A glutamine on one helix of the target, a bacterial DUF5615 domain-containing protein, lies where the three binding loops of a nanobody (CDR1, CDR2 and CDR3) meet. All structures and binding outcomes described here are computed predictions, not measurements.

Target sequence: MKFLVDRCAGHRLAQWLRGQGHDVREATEVSPDPGDQALLRWAVREGRVLVTIDCDFGLLVFHRDEPHAGIVRLPDVPAGQRIALMAQLIERYAADLADRAILTVGTERVRVSRTPRN

Starting nanobody: AVQLQASGGGFVQPGGSLRLSCAASGFTSSGLGSGWFRQAPGKEREFVSYIDLVYGSTYYADSVKGRFTISRDNSKNTVYLQMNSLRAEDTATYYCAKGMNLLGRFNQRLVDYWGQGTQVTVSS

Here is the predicted structure of the unmutated complex.
């Protein structure tokens, strides 16, 4: 699967995803920081699921109708817990991720949502 | 096909020990963790223990902390529940399960796969 890992989601998560055989790019590969809108457009251009902990991407997608190729919104927790969550999401929501859904991890459930795609 | 095979139940006196096993087959990925629930007659099925497959982090219900230990053998794709200092209140059908743990919460709605039950009976 193809991923783009944002700066706040962390390098350890990106390296873990690569170790599982995924095609991973990191926001930190470019300098200066391109900002959220440019990051989302990069993900769309390359067909990558965007992995983030920031709620700002929700504003871009749900209120501004920005196109996306799937998004995983992880909670702001230590990297080990983010990796454990991501491992579970990839296994349980593989079909939804292939369909470019937006996954939001809450305390009681994972929310699966969709917006118009590019 | 995904299958969970639970074993190791039995009859034991109070203060005794049992070891339950849950062998998983048919899985192509190990992203989902594994755990145990139990159900006594006339009671709701309740969480017992869970182990994460990435870091091996363990979680326990308060009623079993310090007495039960969950562990895994990745080479055998098997999870174990070591039950020590058993009490009459531990009498139940024990079910192994695989599913999601959301930040320490493993509830029945997050279970994707259930094994068959194995009976544990603790009697004086």
């Amino acid at each position: 699967m193809k991923f783009l890992v944002d700066r706040c989601a962390g390098h350890r998560l990106a390296q873990w995803l690569r170790g599982q055989g995924h095609d991973v790019r990191e926001a930190t590969e470019v300098s200066p920081d391109p900002g959220d809108q440019a990051l989302l457009r990069w993900a769309v251009r390359e067909g990558r699921v965007l992995v983030t902990i920031d709620c700002d991407f929700g504003l871009l997608v749900f209120h501004r109708d920005e196109p996306h190729a799937g998004i995983v919104r992880l909670p702001d927790v230590p990297a080990g817990q983010r990796i454990a969550l991501m491992a579970q999401l990839i296994e349980r929501y593989a079909a939804d991720l292939a369909d470019r859904a937006i996954l939001t991890v809450g305390t009681e459930r994972v929310r699966v949502s969709r917006t118009p795609r590019n | 096909a995904v299958q969970l095979q639970a074993s190791g139940g039995g009859f034991v006196q109070p203060g005794g020990s049992l070891r339950l096993s849950c062998a998983a087959s048919g899985f192509t990925s190990s992203g989902l963790g594994s755990g145990w629930f139990r159900q006594a007659p006339g009671k709701e099925r309740e969480f017992v223990s869970y182990i994460d497959l990435v870091y091996g982090s363990t979680y326990y219900a308060d009623s079993v902390k310090g007495r039960f230990t969950i562990s895994r053998d990745n080479s055998k794709n098997t999870v174990y529940l070591q039950m020590n200092s058993l009490r009459a209140e531990d009498t139940a059908t024990y079910y192994c399960a695989k599913g999601m743990n959301l930040l320490g919460r493993f509830n029945q709605r997050l279970v994707d796969y259930w094994g068959q039950g194995t009976q544990v009976t603790v009697s004086s």

Numbering runs sequentially along each chain, without an antibody scheme. The glutamine is target Gln88, and Glu91 and Arg92 follow on the same helix. Nearby, the target offers a nonpolar patch at Pro75 and Val77 and a charged loop bearing Glu108 and Arg109. Each step mutates the nanobody and compares the variant with the running best, initially the starting design.

## Step 1: Leu32Asn

Leu32Asn, in CDR1, is predicted to impair binding severely. The leucine rests against target Gln88 and Glu91, and its backbone hydrogen-bonds to Glu91. The variant cannot be placed reliably on the target. Asparagine could still offer the backbone bond, so the loss of nonpolar surface is the likelier cause.

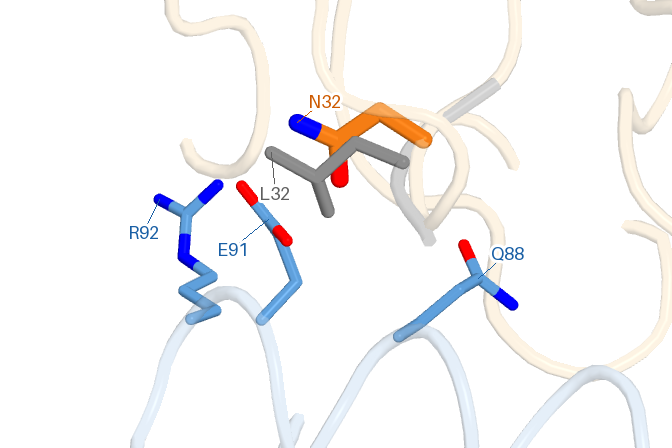
Leu32Asn beside target Gln88, Glu91 and Arg92, with the old side chain gray, the new one orange and target residues blue. Each close-up shows one of several predicted models, with close polar atoms joined by dashes; the discussion ignores those that don't recur across predictions.

## Step 2: Tyr55Ser and Met100Ser

Together, Tyr55Ser in CDR2 and Met100Ser in CDR3 are predicted to destabilize the complex greatly. Tyr55 covers target Gly80 and Ile83, while Met100 lies among target Gln88, Arg92, Tyr93 and Val110. Serine is probably too small to fill either space, but the variant has no dependable binding geometry, and neither mutation can be blamed alone.

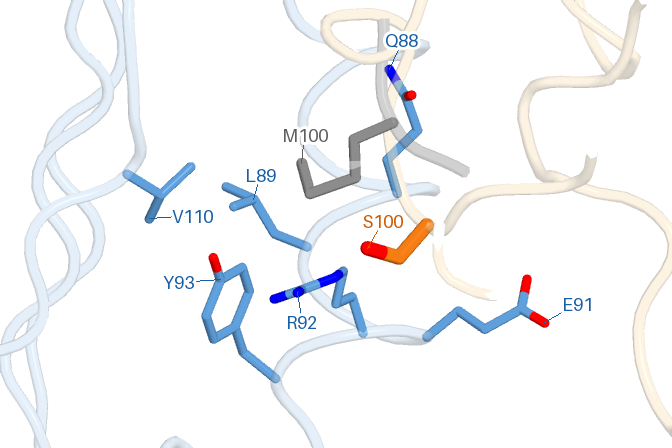
Met100Ser, overlaid on the earlier design's pose, among target Gln88, Leu89, Arg92, Tyr93 and Val110.

## Step 3: Val54Trp

With Val54Trp in CDR2, predicted binding is sharply reduced. The valine only grazes target Trp16, Ile83, Ala84 and Ala87. Such a nonpolar surface could suit an aromatic ring, yet no convincing complex emerges, which suggests that tryptophan is too bulky for the gap.

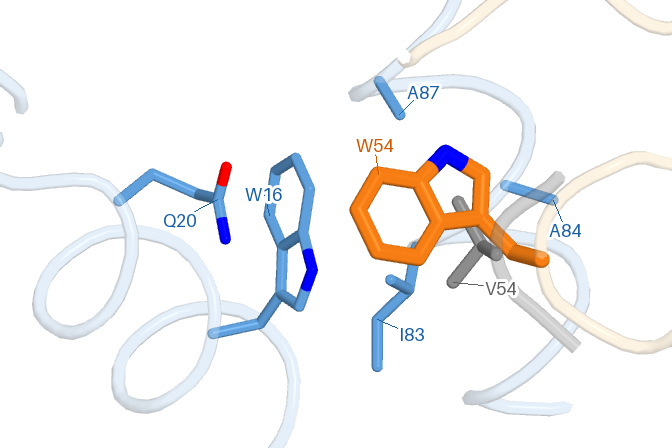
Val54Trp near target Trp16, Gln20, Ile83, Ala84 and Ala87.

## Step 4: Leu32Phe and Asp112Glu

The pairing of Leu32Phe in CDR1 with Asp112Glu in CDR3 is predicted to be very harmful. Leu32 sits against target Gln88 and Glu91, and Asp112 forms a salt bridge with target Arg92. Both mutations keep the general chemistry while adding size, so crowding is plausible, although the variant's placement is too uncertain to show where.

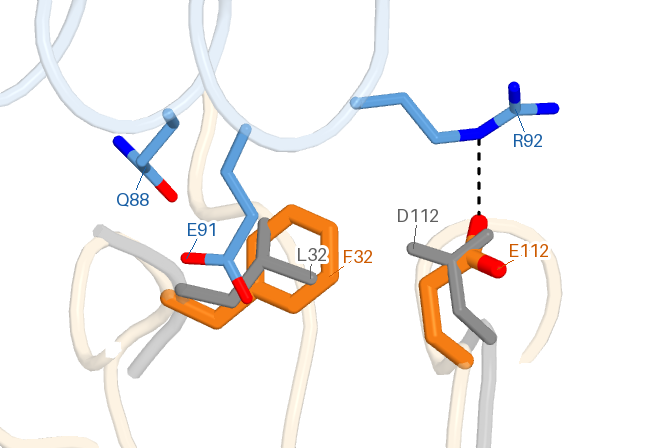
Leu32Phe and Asp112Glu with target Gln88, Glu91 and Arg92.

## Step 5: Tyr50Asp

The modelled interface deteriorates badly with Tyr50Asp in CDR2. The tyrosine hydrogen-bonds to target Gln88, whereas the variant finds no well-defined position. Aspartate can accept hydrogen bonds, but it probably falls short of the glutamine and leaves a charge where the ring was.

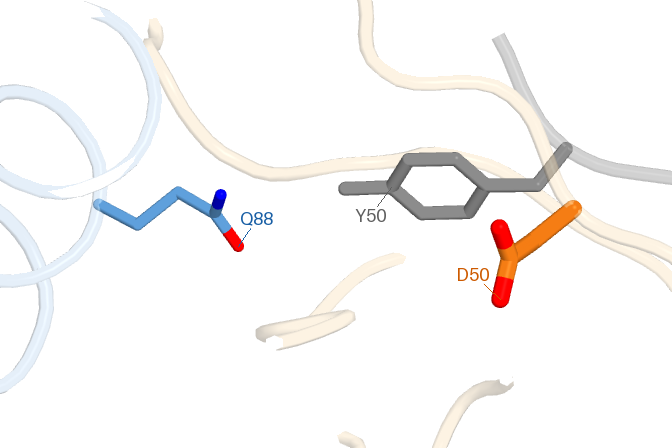
Tyr50Asp and target Gln88.

## Step 6: Asp52Tyr

Asp52Tyr, in CDR2, leaves predicted binding essentially unchanged. The aspartate just brushes target Ala84. Tyrosine hydrogen-bonds to that residue's backbone and leans on both it and Gln88, while binder Arg105 settles against target Glu108. The added contacts bring no evident gain, and the starting design remains the running best.

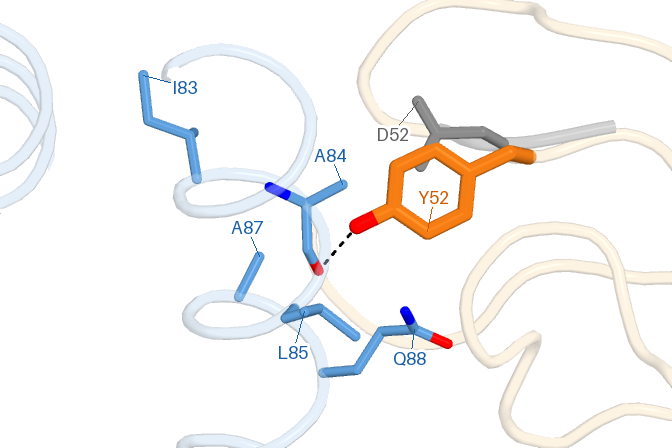
Asp52Tyr alongside target Ile83, Ala84, Leu85, Ala87 and Gln88.

## Step 7: Tyr50His and Leu103Asp

Combining Tyr50His in CDR2 with Leu103Asp in CDR3 is predicted to impair binding heavily. Tyr50 bonds to target Gln88, and Leu103 lies on target Pro75 and Val77. The variant's contacts cannot be trusted. Histidine may be too short for the bond, and aspartate is ill suited to a nonpolar patch, so either or both could be responsible.

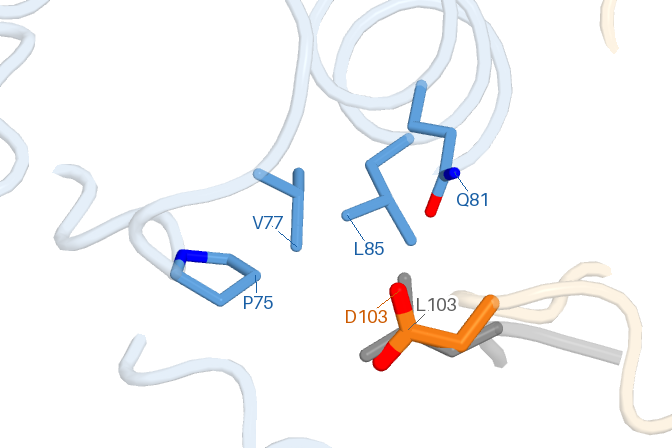
Leu103Asp, overlaid on the earlier design's pose, by target Pro75, Val77, Gln81 and Leu85.

## Step 8: Asn107Thr

Asn107Thr, in CDR3, is predicted to improve binding and is carried forward. Neither side chain touches the target consistently, but the loop gains contacts elsewhere. Binder Leu103 now reaches target Gln81 and Leu85, and binder Arg105 hydrogen-bonds to the backbone of the target's own Thr107. Threonine branches close to the backbone and may favor a loop shape that fits better.

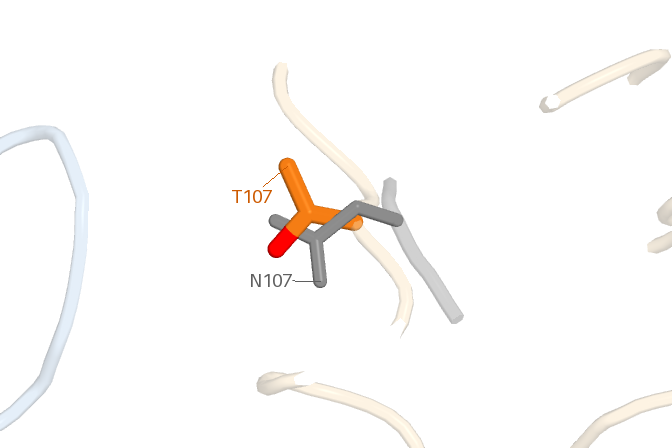
Asn107Thr, with no target residue close enough to draw.

## Step 9: Ser34Met

Ser34Met, in CDR1, is predicted to stabilize the complex, and it joins Asn107Thr in the running best. Neither serine nor methionine makes lasting contact with the target, so contacts do not explain the gain. The larger side chain might fill space within the nanobody and support its loops.

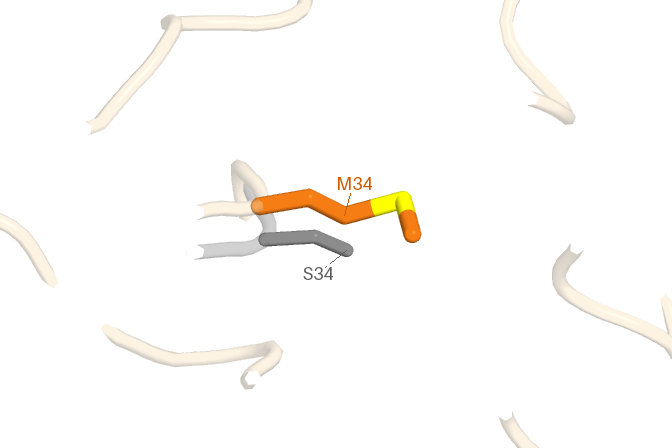
Ser34Met, with no target residue within drawing range.

## Step 10: Met100Thr

Predicted binding is greatly reduced by Met100Thr in CDR3. In the running best, the methionine nestles among target Gln88, Leu89, Arg92, Tyr93 and Val110, while the variant cannot be positioned with confidence. This pocket seems to need a long, flexible, nonpolar side chain, a reading that also fits the serine of step 2.

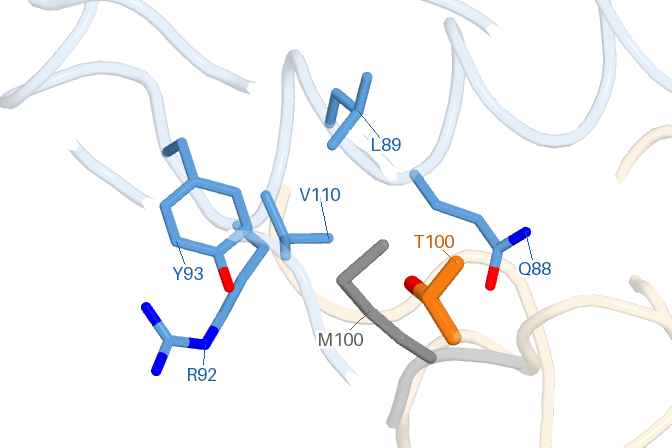
Met100Thr, overlaid on the earlier design's pose, amid target Gln88, Leu89, Arg92, Tyr93 and Val110.

## Step 11: Leu102Glu

Leu102Glu, in CDR3, is predicted to be highly harmful. The leucine lies along target Glu108 and Arg109, and the variant yields no reliable arrangement. Charged residues have nonpolar stems that a leucine can cover. Glutamate could in principle pair with the arginine, but repulsion from Glu108 or the cost of burying a charge may outweigh that.

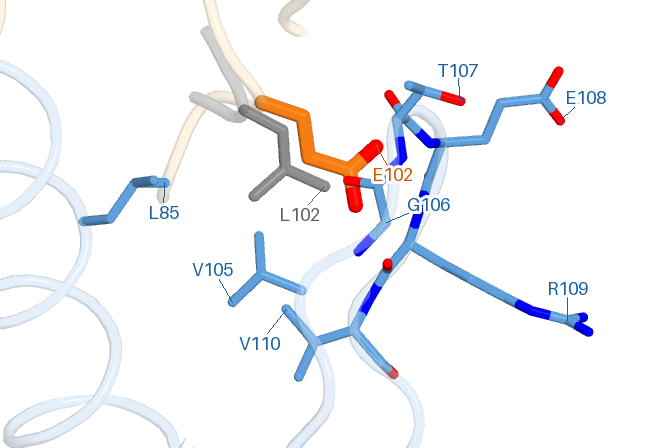
Leu102Glu, overlaid on the earlier design's pose, near target Leu85 and Val105 through Val110.

## Step 12: Leu102Val

At the same position, Leu102Val is predicted to destabilize the complex markedly. Valine still meets target Glu108 but loses target Arg109. Binder Met100 also loses target Tyr93, and binder Leu103 loses target Gln81 and Leu85. Nonpolar character alone is apparently insufficient, and leucine's reach may help seat the surrounding loop.

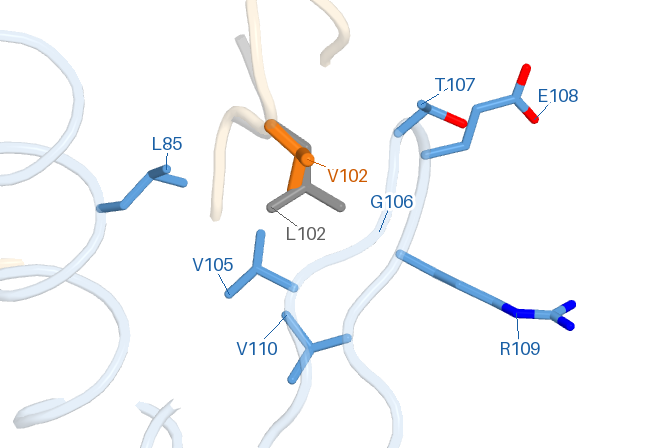
Leu102Val near target Leu85 and Val105 through Val110.

## Step 13: Gly31Thr

Gly31Thr, in CDR1, is predicted to impair binding, though less drastically than the preceding mutation. Threonine keeps glycine's backbone hydrogen bond to target Glu91 and adds a side-chain bond to it. It also touches target Ala87 and bonds to its backbone, while binder Val54 meets target Ala84. However, binder Met100 loses target Arg92 and Tyr93, so the local gains may come at the expense of a more valuable fit.

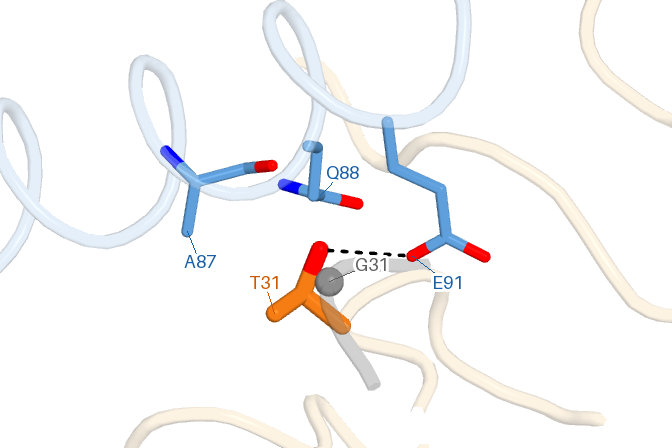
Gly31Thr next to target Ala87, Gln88 and Glu91.

## Step 14: Asp112Glu

On its own, Asp112Glu in CDR3 is predicted to be harmless, but it offers no clear gain and is not kept. Glutamate preserves both the close contact and the salt bridge with target Arg92, so charge seems to matter more than length. This points to Leu32Phe as the likely problem in step 4, although the running best has since changed.

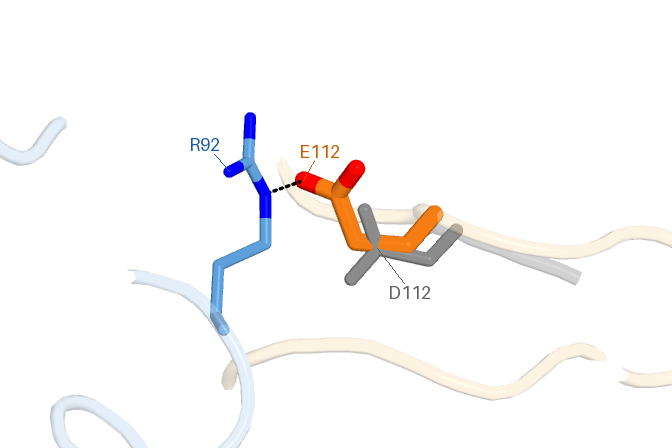
Asp112Glu and target Arg92.

## Step 15: Tyr55Glu and Arg105His

With Tyr55Glu in CDR2 and Arg105His in CDR3, the modelled interface improves, and both mutations enter the running best. Glu55 retains the tyrosine's contacts with target Gly80 and Ile83, adds Ala84 and forms a salt bridge with target Arg12. Neighboring binder Val54 now presses against target Trp16 and Ala87. His105 gives up the arginine's contact with target Glu108 and only skims target Thr107. The new salt bridge is a plausible contributor, but neither mutation is tested alone.

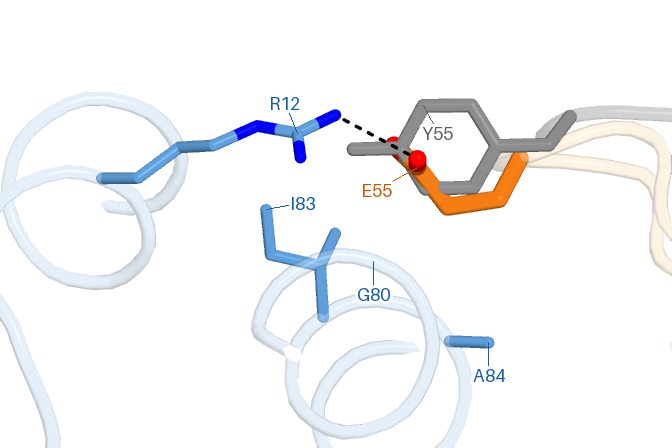
Tyr55Glu with target Arg12, Gly80, Ile83 and Ala84.

## Step 16: Lys98Ile

Lys98Ile, at the base of CDR3, is predicted to impair binding severely and is dropped. In the running best, the lysine forms a salt bridge with target Glu91. The variant has no credible bound position, probably because isoleucine supplies neither the charge nor the reach.

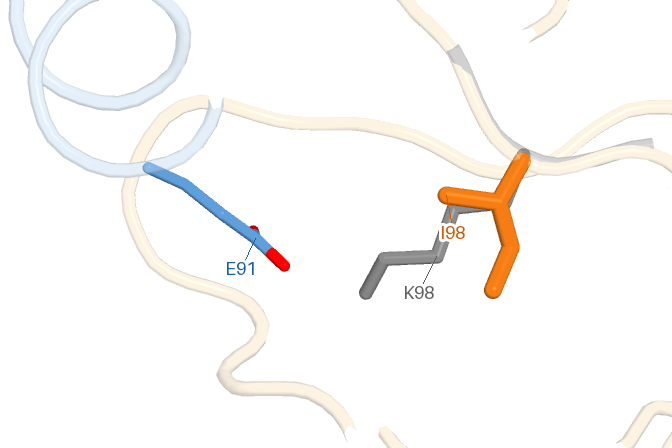
Lys98Ile, overlaid on the earlier design's pose, with target Glu91.

## The final design and what the target favors

The best design of the series carries Ser34Met, Tyr55Glu, Arg105His and Asn107Thr. Its predicted binding is greatly improved over the start, and its interface is modelled with moderate confidence.

Final nanobody: AVQLQASGGGFVQPGGSLRLSCAASGFTSSGLGMGWFRQAPGKEREFVSYIDLVEGSTYYADSVKGRFTISRDNSKNTVYLQMNSLRAEDTATYYCAKGMNLLGHFTQRLVDYWGQGTQVTVSS

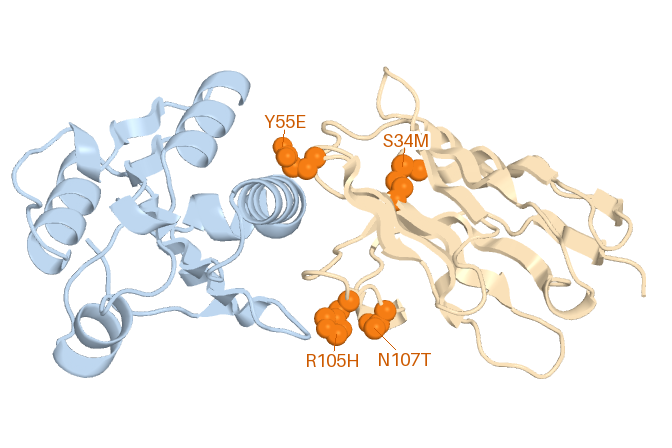
The whole final complex, with the target pale blue, the binder pale orange and side chains that differ from the start as orange spheres.

The predictions favor nonpolar side chains of closely matched size at the center of the interface. These are binder Leu32 against the helix bearing target Gln88, binder Met100 in the pocket by target Tyr93 and Val110, and binder Leu102 along target Glu108 and Arg109. Binder Leu103 covers target Pro75 and Val77, though it is never tested alone, and compact Val54 suits the space by target Trp16.

Around this center, they favor complementary polar partners. Binder Tyr50 and the Asn101 backbone hydrogen-bond to target Gln88, while binder Lys98, Ser29 and the CDR1 backbone engage target Glu91. Either acid at binder position 112 serves target Arg92. The final design also pairs binder Glu55 with target Arg12, and binder Arg109 with target Glu108. Away from direct contact, methionine at binder position 34 and threonine at 107 are preferred.

The predictions argue against shortening Met100 or Leu102, putting asparagine at 32 or an acid at 50 or 102, removing the charge of Lys98, and adding bulk at 31, 54 and probably 32. Extra contacts alone do not ensure better predicted binding, particularly when Met100 loses part of its pocket in exchange.